# Antibody Fv against bacterial UPF0235 protein A3B37_02380

Target sequence: MKISVAVKTGAREERIEEILPSEYRVSVRERPIAGKANAAVVRALAAYFAVPQSAVSIRTGHTGRRKIIEIHTSP

Starting Fv, with heavy (HC) and light (LC) chains each numbered sequentially: VH: EVQLVQSGAEVKKPGESLKISCKGSGYTFTQGNIGWVRQMPGKGLEWMGIIYPYFSDTRYSPSFQGQVTISADKSITTAYLQWSSLKASDTAMYYCARMSLQRAFDYWGQGTLVTVSS VL: DIVMTQTPLSSPVTLGQPASISCRSSQSLVDKFGTNYLSWLQQRPGQPPRLLIYDASNRASGVPDRFSGSGAGTDFTLKISRVEAEDVGVYYCMQRYQKPYTFGGGTKVEIK

Predicted starting complex, target first:
């Protein structure tokens, strides 16, 4: 399953807002340095979608605020 | 194994308050979102709302907004459904269910029958 | 709200024969990546609902391969290739394309 996310870093609280069925705004507390924000995005999405973190992969946009995320799901 | 265990059946009068529970086990509670579903006697299923324990965030169906409160206590891995003032029309079976993979409710509680008699 | 319409309301079947259940949504359930946000649930008499199919066509864990889901967009079908006695119950489609999540009215499968 693929989704697109727009990331806000350095936020006061972690949040996930569904804008459209496959489009999300993800707020994380971490700063946009050394992959910390990406790890936080993966954790937040894993919790939101109720999957292990290993099931959440950033496919594009590793350095940008807009990312395509793949969520691997088992039958 | 993943389990959702609900509190027991309730018999109440109109105007009384009620809080029913759904305890999750066998998974990381903050990685499982809990929905509440009503089934009136002899009727189909109605989605009431969902709680995201990781975010402490709750979303309601418009039909149930302001009618019930959905909450959770992460320290005891428990979600709640709560009425401040029950009506006879609240007589129904109430299920909690885990939203897996943001796709569907994959694990369901056994249900809590609430009977409100005037 | 997305309206989910199931047909038939009741499906009496002979043991070992196929059953087919239709679900139609009032708007498309497919996203820009091709995912259809539709589930099928089974509720046996006196039991809670059980997930059968997610994302229109994927069987949930422990669901026998005689159950299959198909369709896309607004039209979806659940098929049981050979109905067994344990398949008696009410079947619901459910959309999670947008909140509020909504269910079809149910289809009762029973043995005749």
């Amino acid at each position: 399953m693929k989704i697109s996310v727009a990331v806000k870093t350095g936020a006061r609280e972690e949040r996930i807002e569904e804008i459209l069925p496959s489009e999300y705004r993800v707020s994380v507390r971490e700063r946009p340095i050394a992959g910390k924000a990406n790890a936080a995005v993966v954790r937040a999405l894993a919790a939101y979608f109720a999957v292990p973190q290993s099931a959440v992969s950033i496919r594009t946009g590793h350095t940008g605020r807009r990312k395509i995320i793949e969520i691997h799901t088992s039958p | 194994e993943v389990q959702l265990v609900q509190s027991g059946a309730e018999v109440k009068k109109p105007g009384e308050s009620l809080k029913i529970s759904c305890k999750g086990s066998g998974y990381t509670f903050t990685q499982g979102n809990i929905g509440w579903v009503r089934q009136m006697p002899g009727k189909g299923l109605e989605w009431m709302g969902i709680i995201y324990p990781y975010f402490s965030d709750t979303r309601y169906s418009p039909s149930f907004q302001g009618q019930v409160t959905i909450s959770a206590d992460k320290s005891i891995t428990t979600a709640y459904l709560q009425w401040s003032s029950l009506k006879a029309s609240d007589t129904a079976m109430y299920y909690c269910a885990r939203m897996s993979l943001q796709r569907a409710f994959d694990y369901w509680g056994q249900g809590t029958l609430v009977t409100v008699s005037s | 709200d997305i309206v989910m319409t199931q047909t038939p309301l009741s499906s009496p079947v002979t043991l070992g024969q196929p059953a087919s259940i239709s679900c139609r949504s009032s708007q498309s359930l497919v996203d820009k990546f091709g995912t259809n946000y539709l589930s099928w649930l089974q509720q046996r008499p006196g039991q809670p609902p059980r997930l059968l199919i997610y994302d229109a066509s994927n069987r949930a864990s422990g669901v026998p391969d005689r159950f299959s889901g198909s369709g896309a967009g607004t039209d979806f079908t659940l098929k049981i290739s050979r109905v067994e006695a344990e398949d008696v119950g009410v079947y619901y489609c459910m959309q999670r394309y947008q909140k509020p999540y909504t269910f079809g009215g149910g289809t009762k499968v029973e043995i005749k």

All structures and changes in binding described here are computed predictions, and none has been checked by experiment.

## CDR-L2, CDR-H1 and the CDR3 loops

The first candidate carries LC R59A, which removes a CDR-L2 arginine that has no consistent contact with the target. Predicted affinity is about the same, so the starting Fv remains the parent sequence, the one on which edits are made. The alanine does not engage the target either, which probably explains the result. Elsewhere, HC L101 gains contact with target F49.

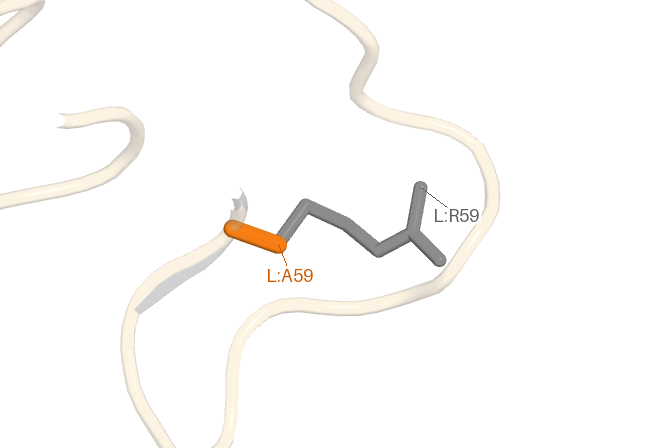
LC R59A with the old binder laid onto the new pose, old side chain gray and new one orange; target residues, blue in close-ups, are too distant to be drawn here. Each close-up shows one of several predicted models, with close polar atoms joined by dashes; the discussion ignores those that don't recur across predictions.

HC Q31S shortens a CDR-H1 glutamine that only grazes target A47, A50 and V51. The candidate is expected to bind about as well as the parent sequence, and the edit is not kept. Serine brushes the same residues, apparently adding nothing in this pose. HC L101 again reaches target F49.

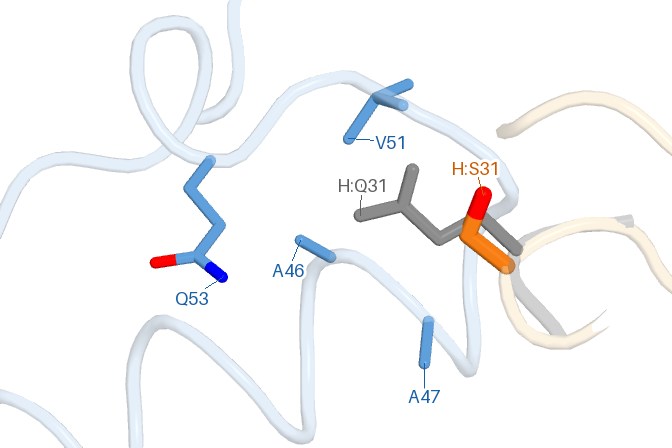
HC Q31S with target A46, A47, V51 and Q53.

In CDR-L3, LC R96F puts an aromatic ring in place of an arginine with no stable partner on the target. Predicted affinity holds level, and the parent sequence stays. The ring just reaches target P21, while HC R103 settles against that proline and HC L101 against target M1 and F49. The contacts do not explain why this extra packing brings no gain.

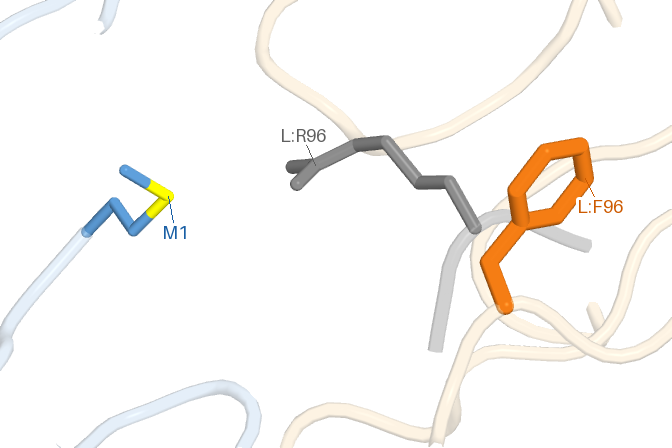
LC R96F with target M1.

HC R103K keeps the positive charge of a CDR-H3 residue that lightly touches target M1. Expected binding is essentially unchanged, and the edit is set aside. Lysine forms a hydrogen bond to the backbone of target S74, and HC L101 meets target F49. A bond so near the end of the target chain may be too mobile to contribute much.

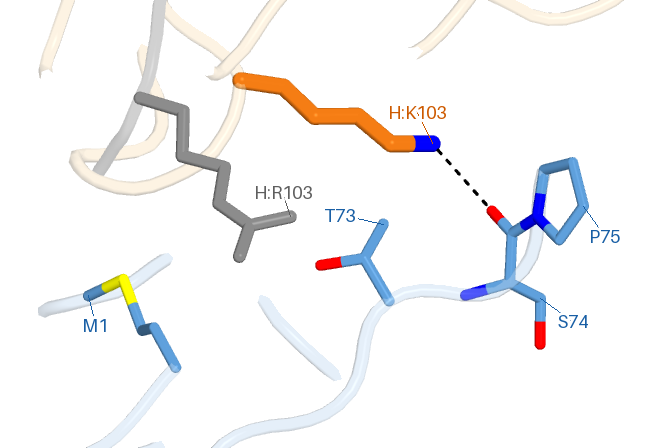
HC R103K with target M1, T73, S74 and P75.

## CDR-L1 and CDR-H2 along the target strands

LC F33V places a small branched side chain in CDR-L1, where phenylalanine rests against target K2, I3 and S22. Predicted affinity decreases sharply, and the edit is dropped. The complex cannot be modelled reliably, so the new contacts are unknown. Valine is probably too short to cover the surface that the ring occupies.

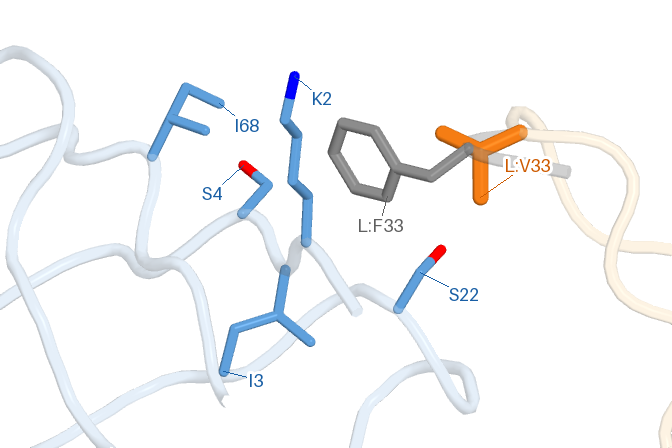
LC F33V with target K2, I3, S4, S22 and I68.

LC F33M offers the same patch a longer, flexible hydrophobic side chain. This candidate is expected to be a weaker binder than the parent sequence, although the loss is smaller than with valine, and phenylalanine stays. Its placement on the target is also uncertain. Methionine may recover some of the ring's reach without supplying its flat, rigid face.

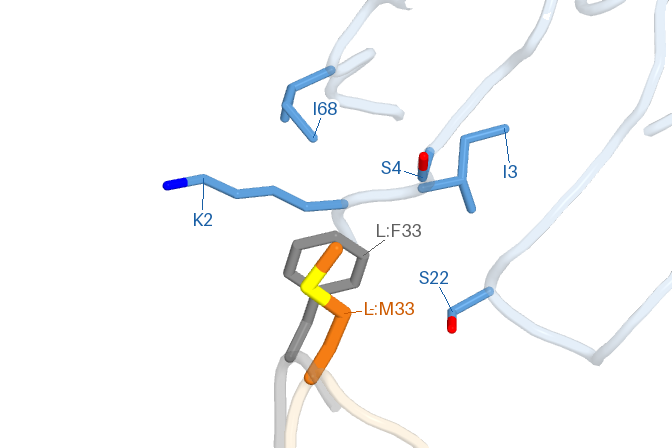
LC F33M with target K2, I3, S4, S22 and I68.

HC F55Y adds a hydroxyl to the CDR-H2 ring that lies across target E14, R15, I16, A44 and Y48. Predicted affinity increases, and this candidate becomes the parent sequence. Tyrosine retains the packing, except against target A44, and hydrogen-bonds to the backbone of target I16.

The pose also shifts. HC D57 forms a salt bridge with target R15, HC L101 contacts target F49, and LC D31 hydrogen-bonds to target S22. Meanwhile, target Y48 loses its backbone bond with HC N33 and its packing with HC Y52, and target E14 loses its bond with HC Y54. The benefit may come from this rearrangement as much as from the tyrosine's own bond.

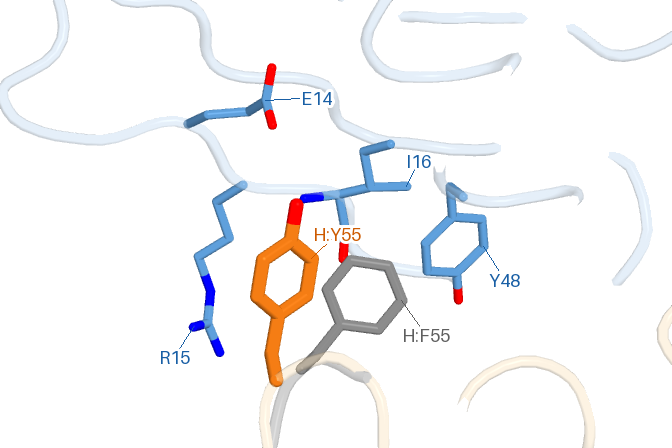
HC F55Y with target E14, R15, I16 and Y48, the old binder laid onto the new pose.

LC F33E introduces a negative charge where the ring now sits against target K2, I3, S22 and I68. The result is expected to be a much weaker binder and is discarded. No dependable pose emerges. Although target K2 could in principle pair with glutamate, losing the ring and placing a charge beside isoleucines probably costs far more.

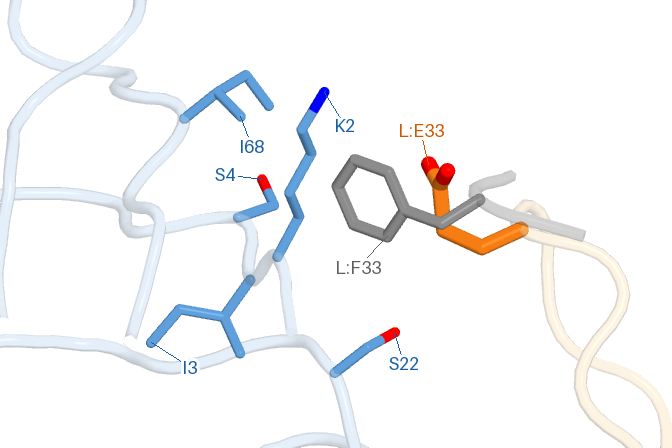
LC F33E with target K2, I3, S4, S22 and I68.

## CDR-L3 and CDR-H2 facing target R15 to P21

LC Y97N swaps a tyrosine that skims target L20 and P21 for a small amide. Predicted affinity hardly moves, and the parent sequence stands. Asparagine keeps only a faint contact with target L20, and the ring seems to have contributed little. The bond from HC Y55 to the backbone of target I16 also disappears, which suggests that it is not essential.

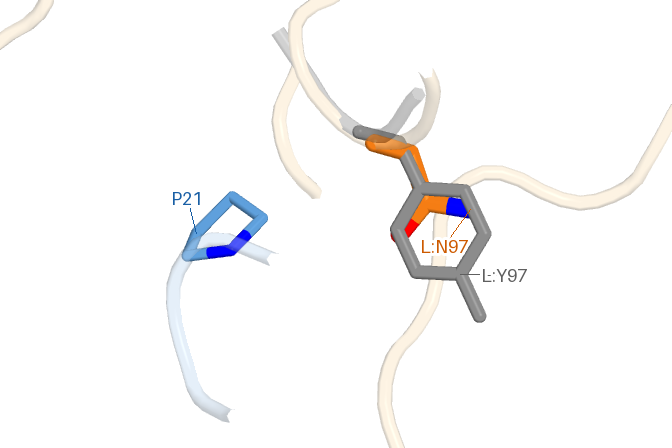
LC Y97N with target P21.

HC D57G removes the carboxylate that pairs with target R15. Predicted affinity decreases, so aspartate is retained. Glycine makes no lasting contact with the target. Loss of the salt bridge is the simplest explanation, though glycine may also loosen CDR-H2.

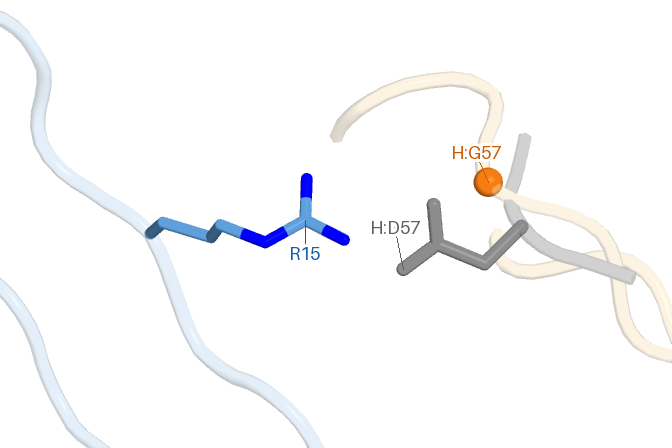
HC D57G with target R15.

## CDR-H1 at the end of the target helix

HC Q31F replaces a glutamine, now resting on target A50, with a bulky ring. The candidate is expected to be neither a stronger nor a weaker binder and is not carried forward. Phenylalanine spreads over target A47, Y48 and A50, so wider nonpolar contact alone seems to be of little use here.

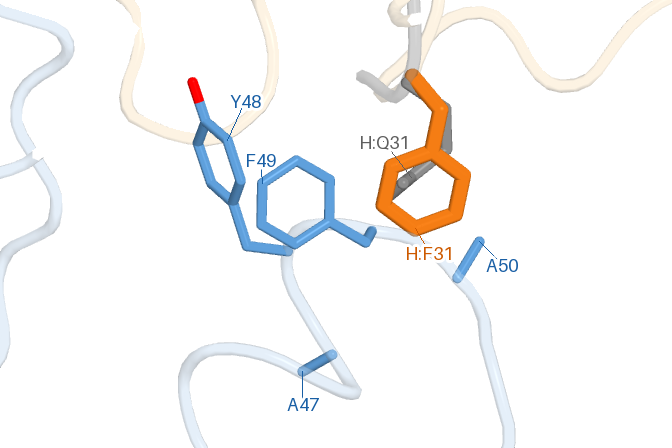
HC Q31F with target A47, Y48, F49 and A50.

HC Q31S shortens that same glutamine beside target A50, this time in a parent sequence containing HC F55Y. Predicted affinity increases greatly, and the candidate becomes the new parent sequence. Serine hydrogen-bonds to the backbone of target Y48 and A50 and lies against target F49. HC T28 gains contact with target A50, and HC L101 with target Y24 and I71, while HC Y55 loses its backbone bond to target I16.

Helix ends expose backbone groups with unpaired hydrogen-bonding capacity. A short hydroxyl side chain can probably meet them at close range, whereas glutamine is longer and the phenylalanine ring has no polar group. The same edit is neutral in the starting Fv, so its benefit appears to depend on the pose that comes with HC F55Y.

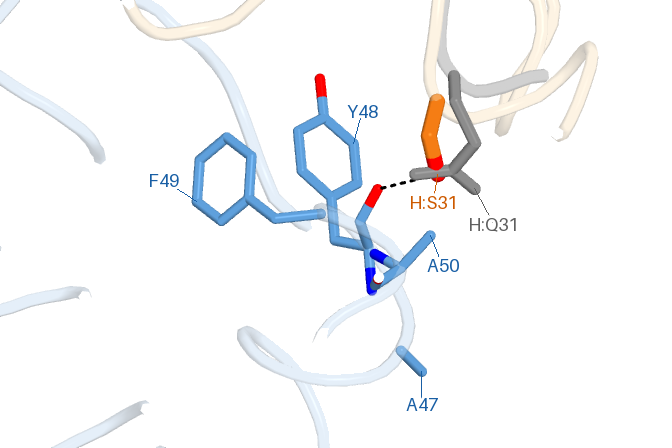
HC Q31S with target A47, Y48, F49 and A50.

## Around target P21 and A50

LC Y97L puts an aliphatic side chain where tyrosine makes glancing contact with target L20 and P21. Expected binding is comparable, and tyrosine stays. Leucine touches the same residues just as lightly. As with asparagine, the position seems too peripheral for its chemistry to matter much.

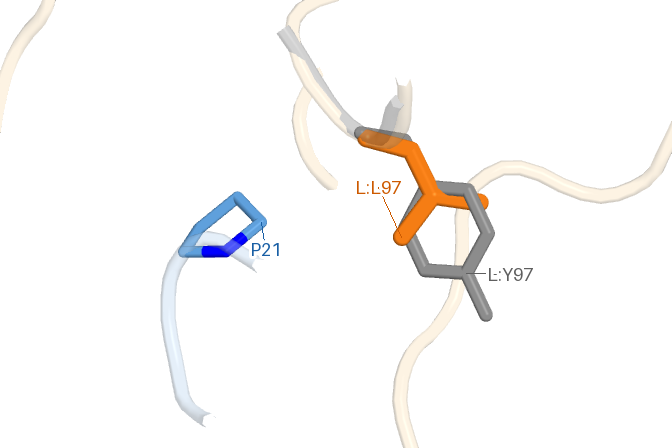
LC Y97L with target P21.

With LC D31H, histidine replaces the aspartate that hydrogen-bonds to target S22. There is no clear change in predicted affinity, and the edit is not adopted. Histidine leans on target E23 and hydrogen-bonds to it, while LC Y37 takes over bonding to target S22. The exchanged polar contacts are plausibly of similar value.

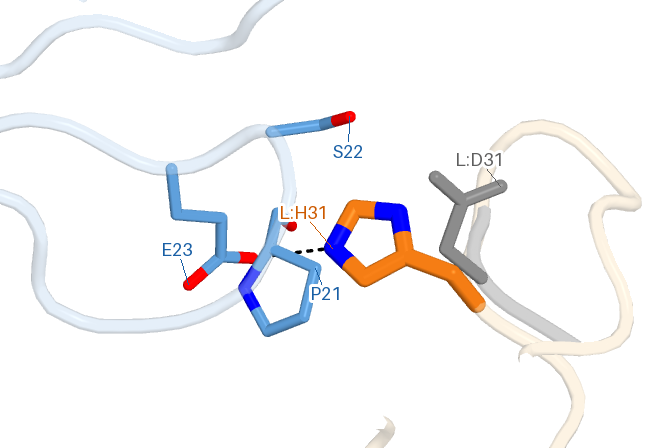
LC D31H with target P21, S22 and E23.

HC T28N exchanges a threonine lying against target A50 for asparagine. The candidate is expected to be a similar binder, leaving the parent sequence as it is. Asparagine preserves the contact with target A50, which either small polar side chain can apparently provide.

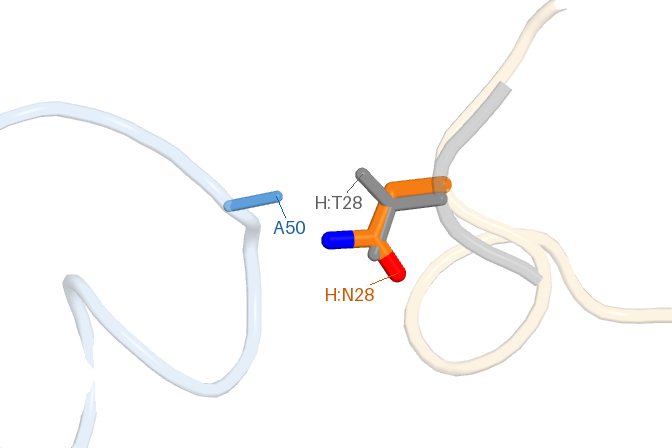
HC T28N with target A50.

## The whole interface

The best design combines HC F55Y and HC Q31S. It is expected to be a much stronger binder than the starting Fv, and its interface is modelled with confidence.

Final sequence: VH: EVQLVQSGAEVKKPGESLKISCKGSGYTFTSGNIGWVRQMPGKGLEWMGIIYPYYSDTRYSPSFQGQVTISADKSITTAYLQWSSLKASDTAMYYCARMSLQRAFDYWGQGTLVTVSS VL: DIVMTQTPLSSPVTLGQPASISCRSSQSLVDKFGTNYLSWLQQRPGQPPRLLIYDASNRASGVPDRFSGSGAGTDFTLKISRVEAEDVGVYYCMQRYQKPYTFGGGTKVEIK

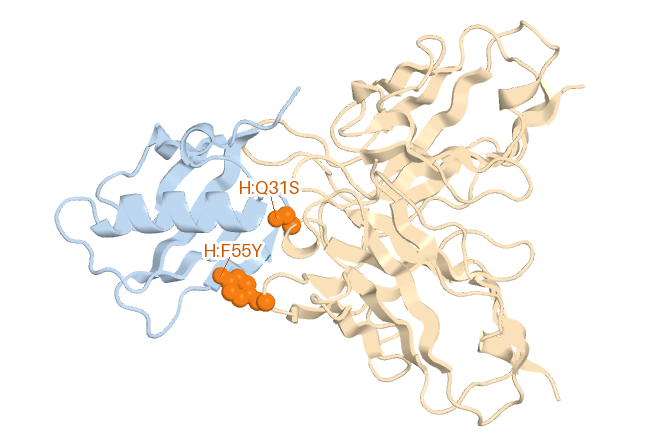
The final complex, with the target pale blue, the binder pale orange and the side chains changed by HC Q31S and HC F55Y as orange spheres.

The predictions favor serine at HC 31, bonded to the backbone of target Y48 and A50, together with tyrosine at HC 55, covering target E14, R15, I16 and Y48. They also favor keeping phenylalanine at LC 33, against target K2, I3, S4, S22 and I68, and aspartate at HC 57, opposite target R15.

In the final model, HC L101 also fills a hydrophobic patch formed by target M1, Y24, F49 and I71, while HC R59 and LC K99 form salt bridges with target E17 and E18, respectively. These binder positions are never edited, so their value is inferred from contacts alone.

The changes to avoid, by these predictions, are a smaller, flexible or acidic replacement for the LC 33 ring and removal of the HC 57 carboxylate. A ring at HC 31 brings no predicted gain, nor do the edits tried at HC 28, HC 103, LC 31, LC 59, LC 96 and LC 97. A neutral edit can still be worth retesting once the pose has shifted.